# Side-chain swaps in a minibinder against ribonuclease VapC

The target, bacterial ribonuclease VapC: MSAPAGPLDALGRVVVDASVAIKWFVPEIHAAAARRLLREGLTLLAPDLIWAEVANALWRKWREQELPAEAVEGILDDFRRYPLHITSGESLYDVAWPVAQGSGRTFYDSLYLALAMSNGCPMVTADLRFYNAIKDTPWGRYCLWVEDVP

The starting minibinder: NPFRPLRRLLRVIDYYAFRVYVRIQAIRVLRARRGDGGDADQRRRDLAALARLETIYNILTSLYQIVKARADEVDAADAQ

This is the structural model for those sequences.
């Protein structure tokens, strides 16, 4: 058995959450770090919830007049075409429920951790509140801060 | 400073560049998964799309640098 040389698993799999995915398309802080995940050799995983969360984040940006409707539509179209490996949230419920109980994170956030744990790979987040809440818990080994991805 | 139009233009350029970049990387990832396999017509279409998208990306990033340099000059003048 060999340990990986860095924080990513040997198979190059990472779970991404909506905070990361939105930064692929909008020039916010940490966008450059998030975009490094869009590369050959990484397999990006997500629960199917990510679609709704990204759409809602873009809807808010439209409501707040940060993005016009045409930009939101184009981003959603491009996001749907990126080759993510999507897992049904239903298949994760049995792992996500005890994670939510133990971590104090919402069930929605816990679906991302559940997917990472089920695959034995890290999740990556750009949500500092989420990261700080779990980094020093038993679940922190499954979570990388977006700027820490090699 | 009540007049930051160059910074707004930088955000617009980034928006388009980000979408082009995501499209480029999607094609690259899918091609890598196929390896040596795959349809010859698909390979030709992918390479043509990559060439076009990379040209657009280079234009957008060059434009970004030109506008950024000017925006930085304006901000430096305003700080005095």
């Amino acid at each position: 058995m060999s340990a990986p040389a860095g924080p990513l698993d040997a198979l190059g799999r990472v779970v991404v959450d909506a905070s990361v995915a939105i930064k692929w398309f909008v020039p916010e802080i940490h966008a450059a770090a998030a975009r490094r995940l869009l590369r050959e050799g990484l397999t990006l995983l997500a629960p199917d919830l990510i679609w709704a969360e990204v759409a809602n984040a873009l809807w808010r940006k439209w409501r707040e007049q940060e993005l016009p409707a045409e930009a939101v539509e184009g981003i959603l179209d491009d996001f749907r075409r990126y080759p993510l490996h999507i897992t049904s949230g239903e298949s994760l419920y049995d792992v996500a429920w005890p994670v939510a109980q133990g971590s104090g994170r919402t069930f929605y956030d816990s679906l991302y951790l559940a997917l990472a744990m089920s695959n034995g790979c890290p999740m990556v987040t750009a949500d500092l509140r989420f990261y700080n809440a779990i980094k020093d818990t038993p679940w922190g080994r499954y979570c990388l801060w977006v700027e820490d991805v090699p | 400073n009540p007049f930051r139009p160059l910074r707004r233009l930088l955000r617009v350029i980034d928006y388009y560049a980000f979408r082009v970049y995501v499209r480029i990387q999607a094609i690259r990832v899918l091609r890598a998964r196929r390896g040596d396999g795959g349809d010859a017509d698909q390979r030709r279409r992918d390479l043509a799309a990559l060439a076009r998208l990379e040209t657009i990306y280079n234009i957008l990033t060059s434009l970004y640098q030109i506008v950024k340099a000017r925006a930085d000059e304006v901000d430096a003048a305003d700080a005095q």

All structures and binding effects described here were predicted by computation, not measured.

## The first helix and the surface around target Leu38

The first mutant, Gln25Lys, left computed binding about level. Binder Gln25 had rested against target Leu38 and hydrogen-bonded to its backbone. Lysine kept the packing without the bond, suggesting that the bond added little. The starting sequence remained the working design.

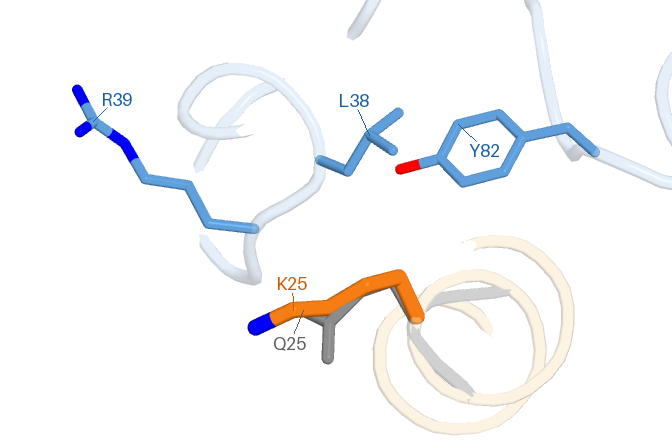
Gln25Lys beside target Leu38, Arg39 and Tyr82, with the old side chain gray, the new one orange and target residues blue. Dashes in these pictures mark polar contacts in a single prediction; the text follows the consensus of the predictions, so the two can differ.

With Asp14Tyr + Val22Phe + Arg33Gln, computed binding went up, and this mutant became the working design. Binder Asp14 had touched only target Pro27, whereas tyrosine also reached Phe25 and Val26 and hydrogen-bonded to Arg35. Binder Phe22 kept valine's contacts with target Trp24 and Phe25 and extended to Leu38, Asp78, Phe79 and Tyr82. Binder Gln33 lost arginine's hydrogen bonds to target His85 and the Pro83 backbone. The new rings plausibly covered more hydrophobic surface, although the gain could not be assigned to any single swap.

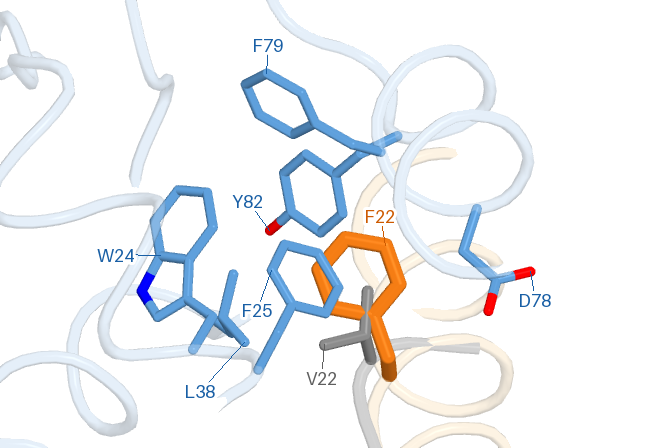
Val22Phe among target Trp24, Phe25, Leu38, Asp78, Phe79 and Tyr82.

Phe18Gln sent computed binding down and was dropped. The binder's phenylalanine had lain against target Trp24, Phe25, Arg35 and Leu38. Glutamine hydrogen-bonded to the Trp24 backbone but no longer reached Arg35 or Leu38. A polar amide was apparently a poor substitute for a ring on this largely nonpolar patch.

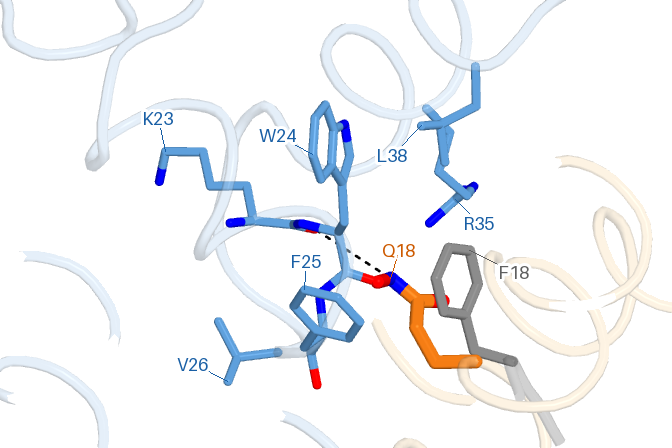
Phe18Gln with target Trp24, Phe25, Arg35 and Leu38.

## The stretch from target Asp78 to His85

Computed binding also went down with Gln33Tyr, so glutamine stayed. Binder Gln33 had only grazed target Thr43, Pro83 and His85, while tyrosine settled against Pro83 and His85. This closer contact did not explain the decline.

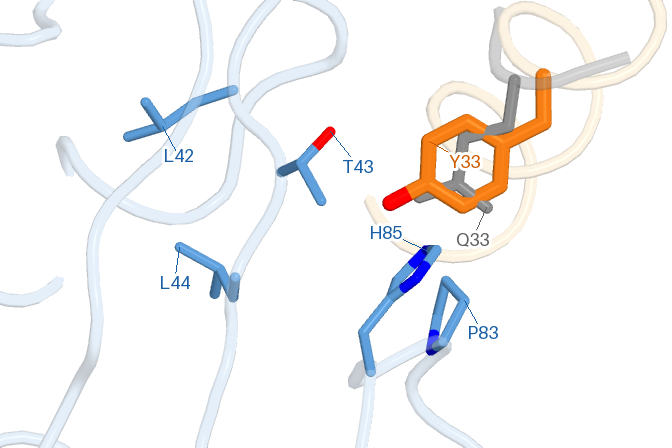
Gln33Tyr near target Thr43, Pro83 and His85.

Val29Met lowered computed binding and was not kept. Binder Val29 had touched target Arg39 and Pro83, and methionine added Glu40 and Tyr82. The contacts gave no clear cause, though immobilizing a long, flexible side chain can cost more than the extra packing returns.

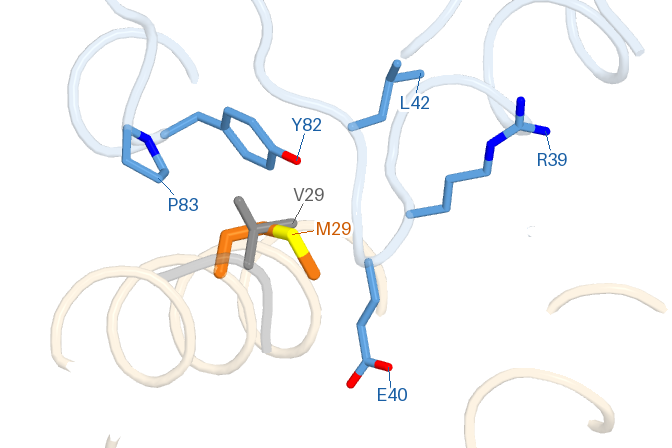
Val29Met with target Arg39, Glu40, Tyr82 and Pro83.

For Arg19His + Arg23Tyr + Ala26Leu, computed binding went far down, and the working design was unchanged. Both binder arginines had formed salt bridges with target Asp78, and binder Ala26 had sat against target Tyr82. The mutant could not be placed reliably on the target, so its contacts were unknown. Lost charge pairing and crowding by leucine were both possible causes.

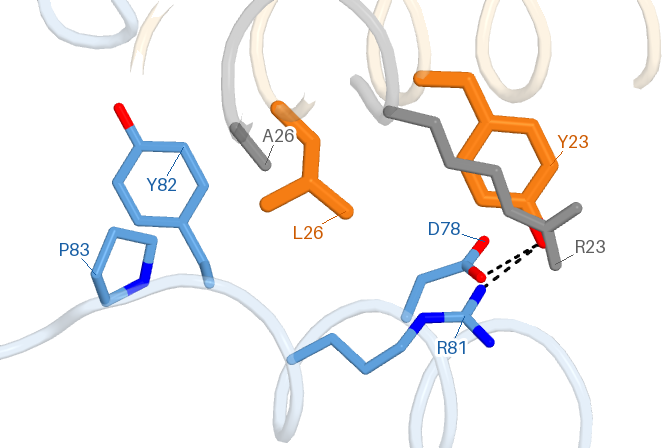
Ala26Leu and Arg23Tyr with target Asp78, Arg81, Tyr82 and Pro83.

## The flanks at target Glu66 and Arg35

Arg11Ala raised computed binding and joined the working design. Binder Arg11, early in the first helix, had lain along target loop residues Glu66 and Leu67, making a salt bridge and a backbone hydrogen bond with Glu66. Alanine scarcely reached either, so the local contacts did not account for the gain. Its strong helix preference may have helped, as may new contacts from binder Arg8 to target Glu66 and from binder Thr61 to target Pro27.

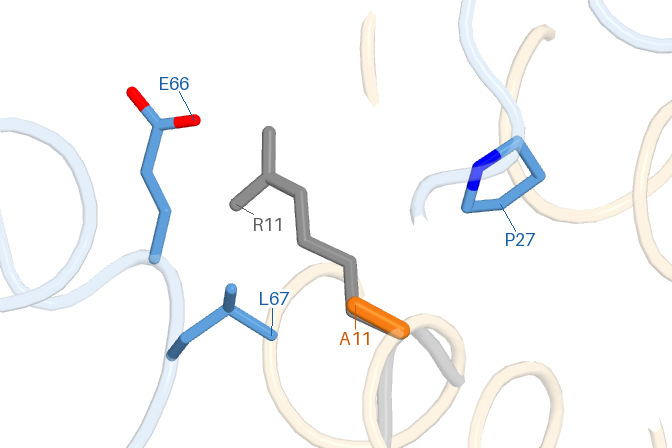
Arg11Ala beside target Pro27, Glu66 and Leu67.

On the binder's second helix, Tyr57Leu moved computed binding up and was carried forward too. Both side chains leaned on target Arg35, leaving the cause unclear. The smaller, nonaromatic leucine perhaps let the helices sit more comfortably, since binder Phe18 regained a contact with target Phe25 that had disappeared with Arg11Ala.

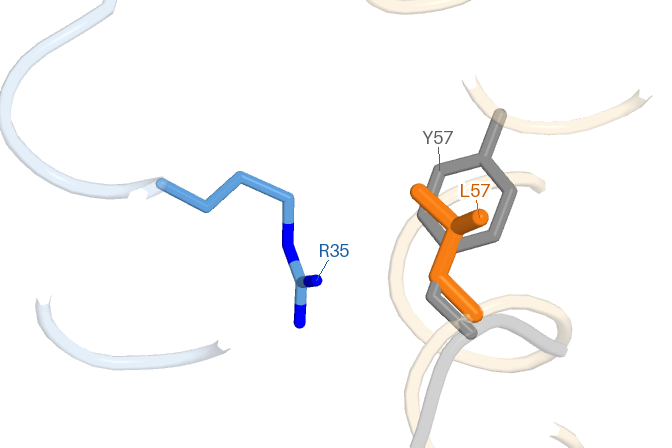
Tyr57Leu next to target Arg35.

## Target Asp78 and the neighboring aromatic patch

Arg19His alone made little difference to computed binding and was not adopted. Histidine replaced arginine's salt bridge to target Asp78 with a hydrogen bond and packing, and binder Arg23 lost its bridge as well. This suggested that the earlier triple mutant's fall had involved Arg23Tyr, Ala26Leu or the combination of swaps.

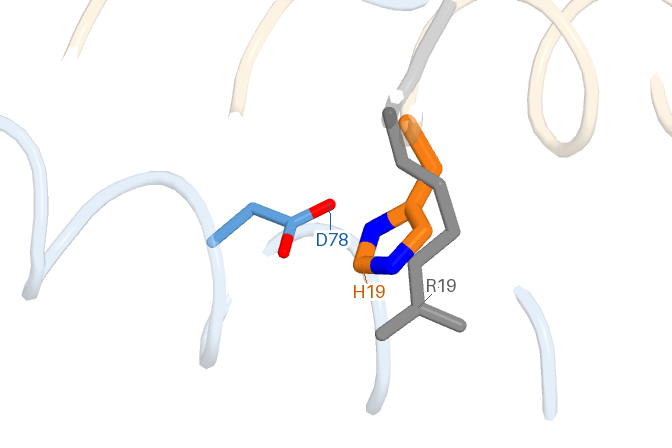
Arg19His facing target Asp78.

When Phe18Gln was tried on the updated working design, computed binding went down sharply, and phenylalanine again stayed. This time glutamine touched and hydrogen-bonded to target Arg35, giving up Trp24, Phe25 and Leu38. In both backgrounds the amide found a polar partner but could not span the patch as the ring had, which probably explained the losses.

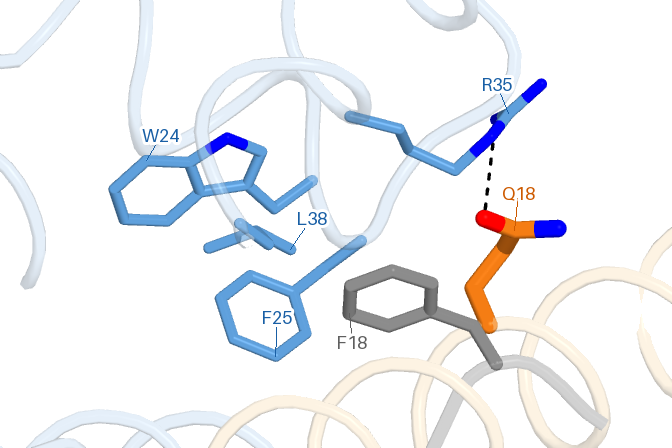
Phe18Gln amid target Trp24, Phe25, Arg35 and Leu38.

Phe22Ile drove computed binding far down and was discarded. Isoleucine reached target Trp24, Phe25 and Leu38 but lost the ring's contacts with Asp78, Phe79 and Tyr82. Like the original valine, it was hydrophobic but short, so the position seemed to need reach as well as nonpolar character.

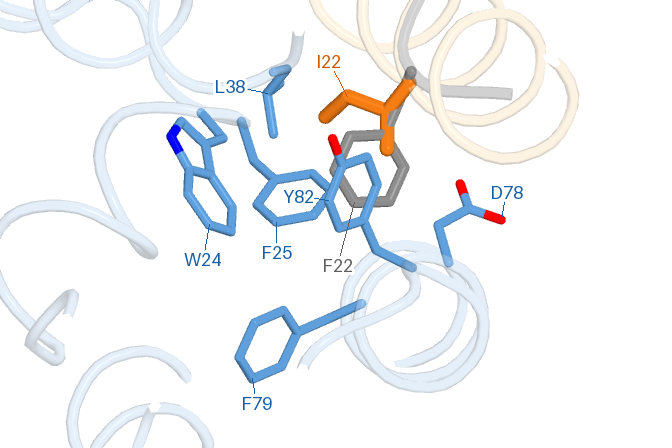
Phe22Ile with target Trp24, Phe25, Leu38, Asp78, Phe79 and Tyr82.

Computed binding held roughly steady with Arg23Asn, and the working design kept arginine. The salt bridge to target Asp78 vanished, and asparagine found no lasting partner. That bridge appeared dispensable, perhaps because binder Arg19 already paired with the same carboxylate.

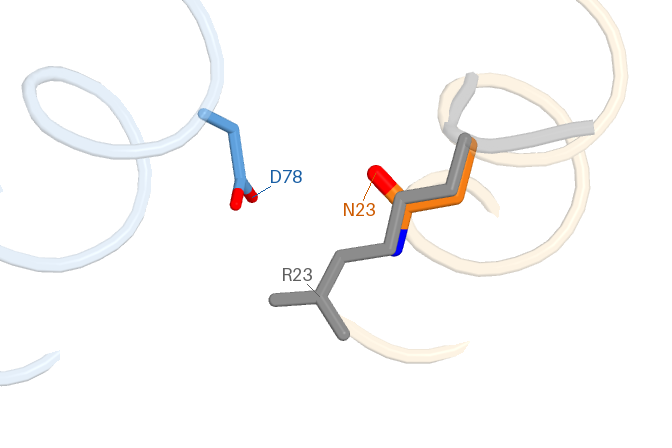
Arg23Asn near target Asp78.

## Around target Pro68, Arg35 and Pro27

Arg8Tyr brought a large drop in computed binding and was rejected. Binder Arg8 had hydrogen-bonded to the backbone of target Gln65 and rested on Pro68, whereas tyrosine merely brushed Pro68. Binder Tyr15 also lost its hydrogen bonds to the backbone of target Gly74 and Ile75, hinting that the arginine helped position this part of the helix.

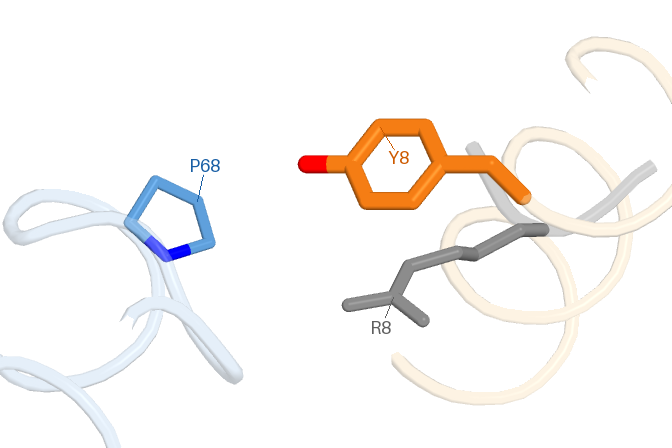
Arg8Tyr near target Pro68, with the old binder laid onto the new pose.

With Asn58Trp, computed binding went down steeply, so asparagine remained. From the second helix, binder Asn58 had hydrogen-bonded to target Arg35, while tryptophan made no stable target contact. A small amide can accept a hydrogen bond from arginine, a role for which the bulky indole was probably ill suited.

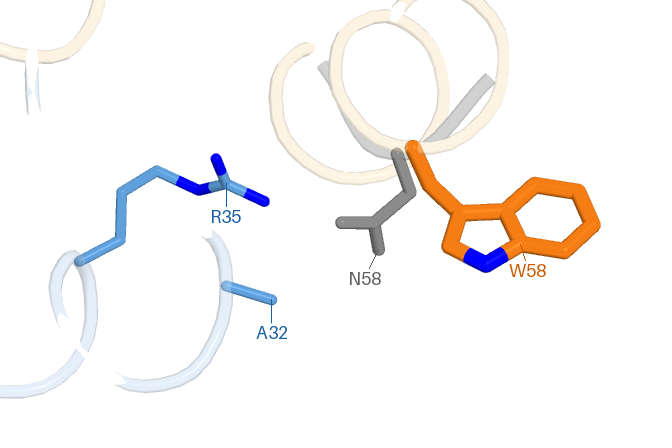
Asn58Trp beside target Ala32 and Arg35.

Tyr64Phe left computed binding essentially unchanged and was not taken up. Either ring on the binder's second helix lay against target Pro27, suggesting that the hydroxyl mattered little.

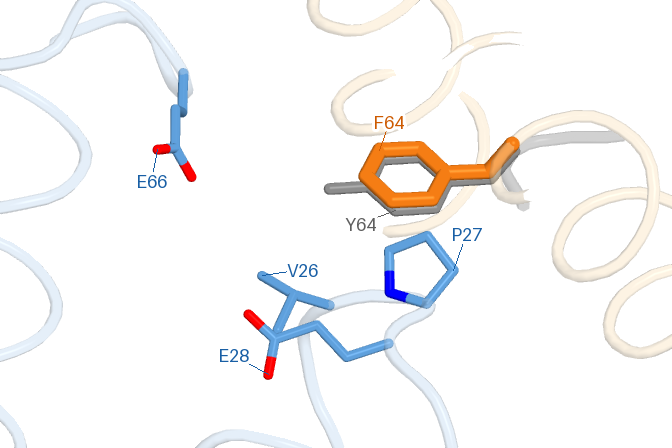
Tyr64Phe with target Val26, Pro27, Glu28 and Glu66.

Val12Gln + Tyr15Phe + Leu57Phe took computed binding down and was set aside. Binder positions 12 and 57 still touched target Pro68 and Arg35, respectively. Lacking the hydroxyl, binder Phe15 lost hydrogen bonds to target Asp78 and the backbone of Gly74 and Ile75, along with the Phe25 contact. Binder Asn58 also lost its bond to target Arg35. These losses offered a plausible cause, but none of the swaps was tested alone.

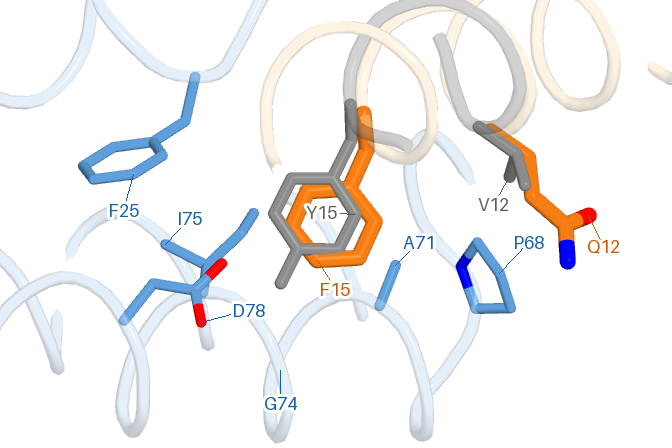
Tyr15Phe and Val12Gln with target Phe25, Pro68, Ala71, Gly74, Ile75 and Asp78.

## The whole interface

The best design carried Arg11Ala + Asp14Tyr + Val22Phe + Arg33Gln + Tyr57Leu, and its computed binding was far above that of the start.

Its sequence: NPFRPLRRLLAVIYYYAFRVYFRIQAIRVLRAQRGDGGDADQRRRDLAALARLETILNILTSLYQIVKARADEVDAADAQ

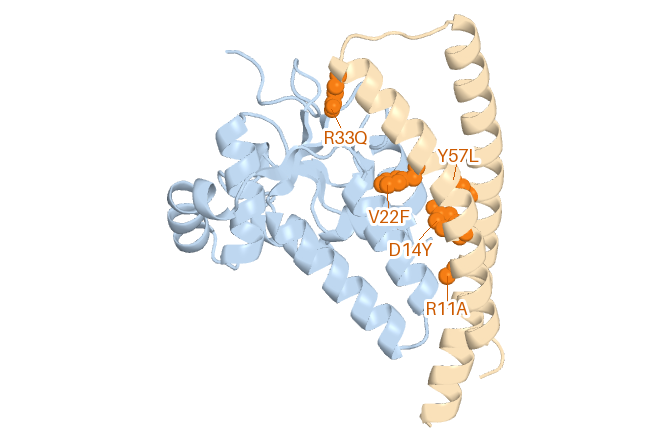
The final complex, with the target pale blue, the binder pale orange and side chains that differ from the start as orange spheres.

The predictions favored an aromatic core on the binder's first helix. Phe18 and Phe22 had the clearest support, together covering target Trp24, Phe25, Leu38, Phe79 and Tyr82. Binder Tyr14 and Tyr15 combined packing with hydrogen bonds, although each was changed only alongside other residues.

Around that core, the predictions favored arginine at binder position 8 for the target Gln65 backbone, alanine at 11 and compact valine at 29. Beside target Arg35, they preferred leucine at binder position 57 and a small hydrogen-bond acceptor at 58. Binder positions 19, 23, 25 and 64 each tolerated the single swap tried there.

For predicted binding, the changes to avoid were a polar side chain at 18, a shorter one at 22, tyrosine at 8 or 33, added bulk at 29 or 58, and the joint replacement at 19, 23 and 26. Covering the hydrophobic patch appeared to matter more than keeping any one of the salt bridges tested.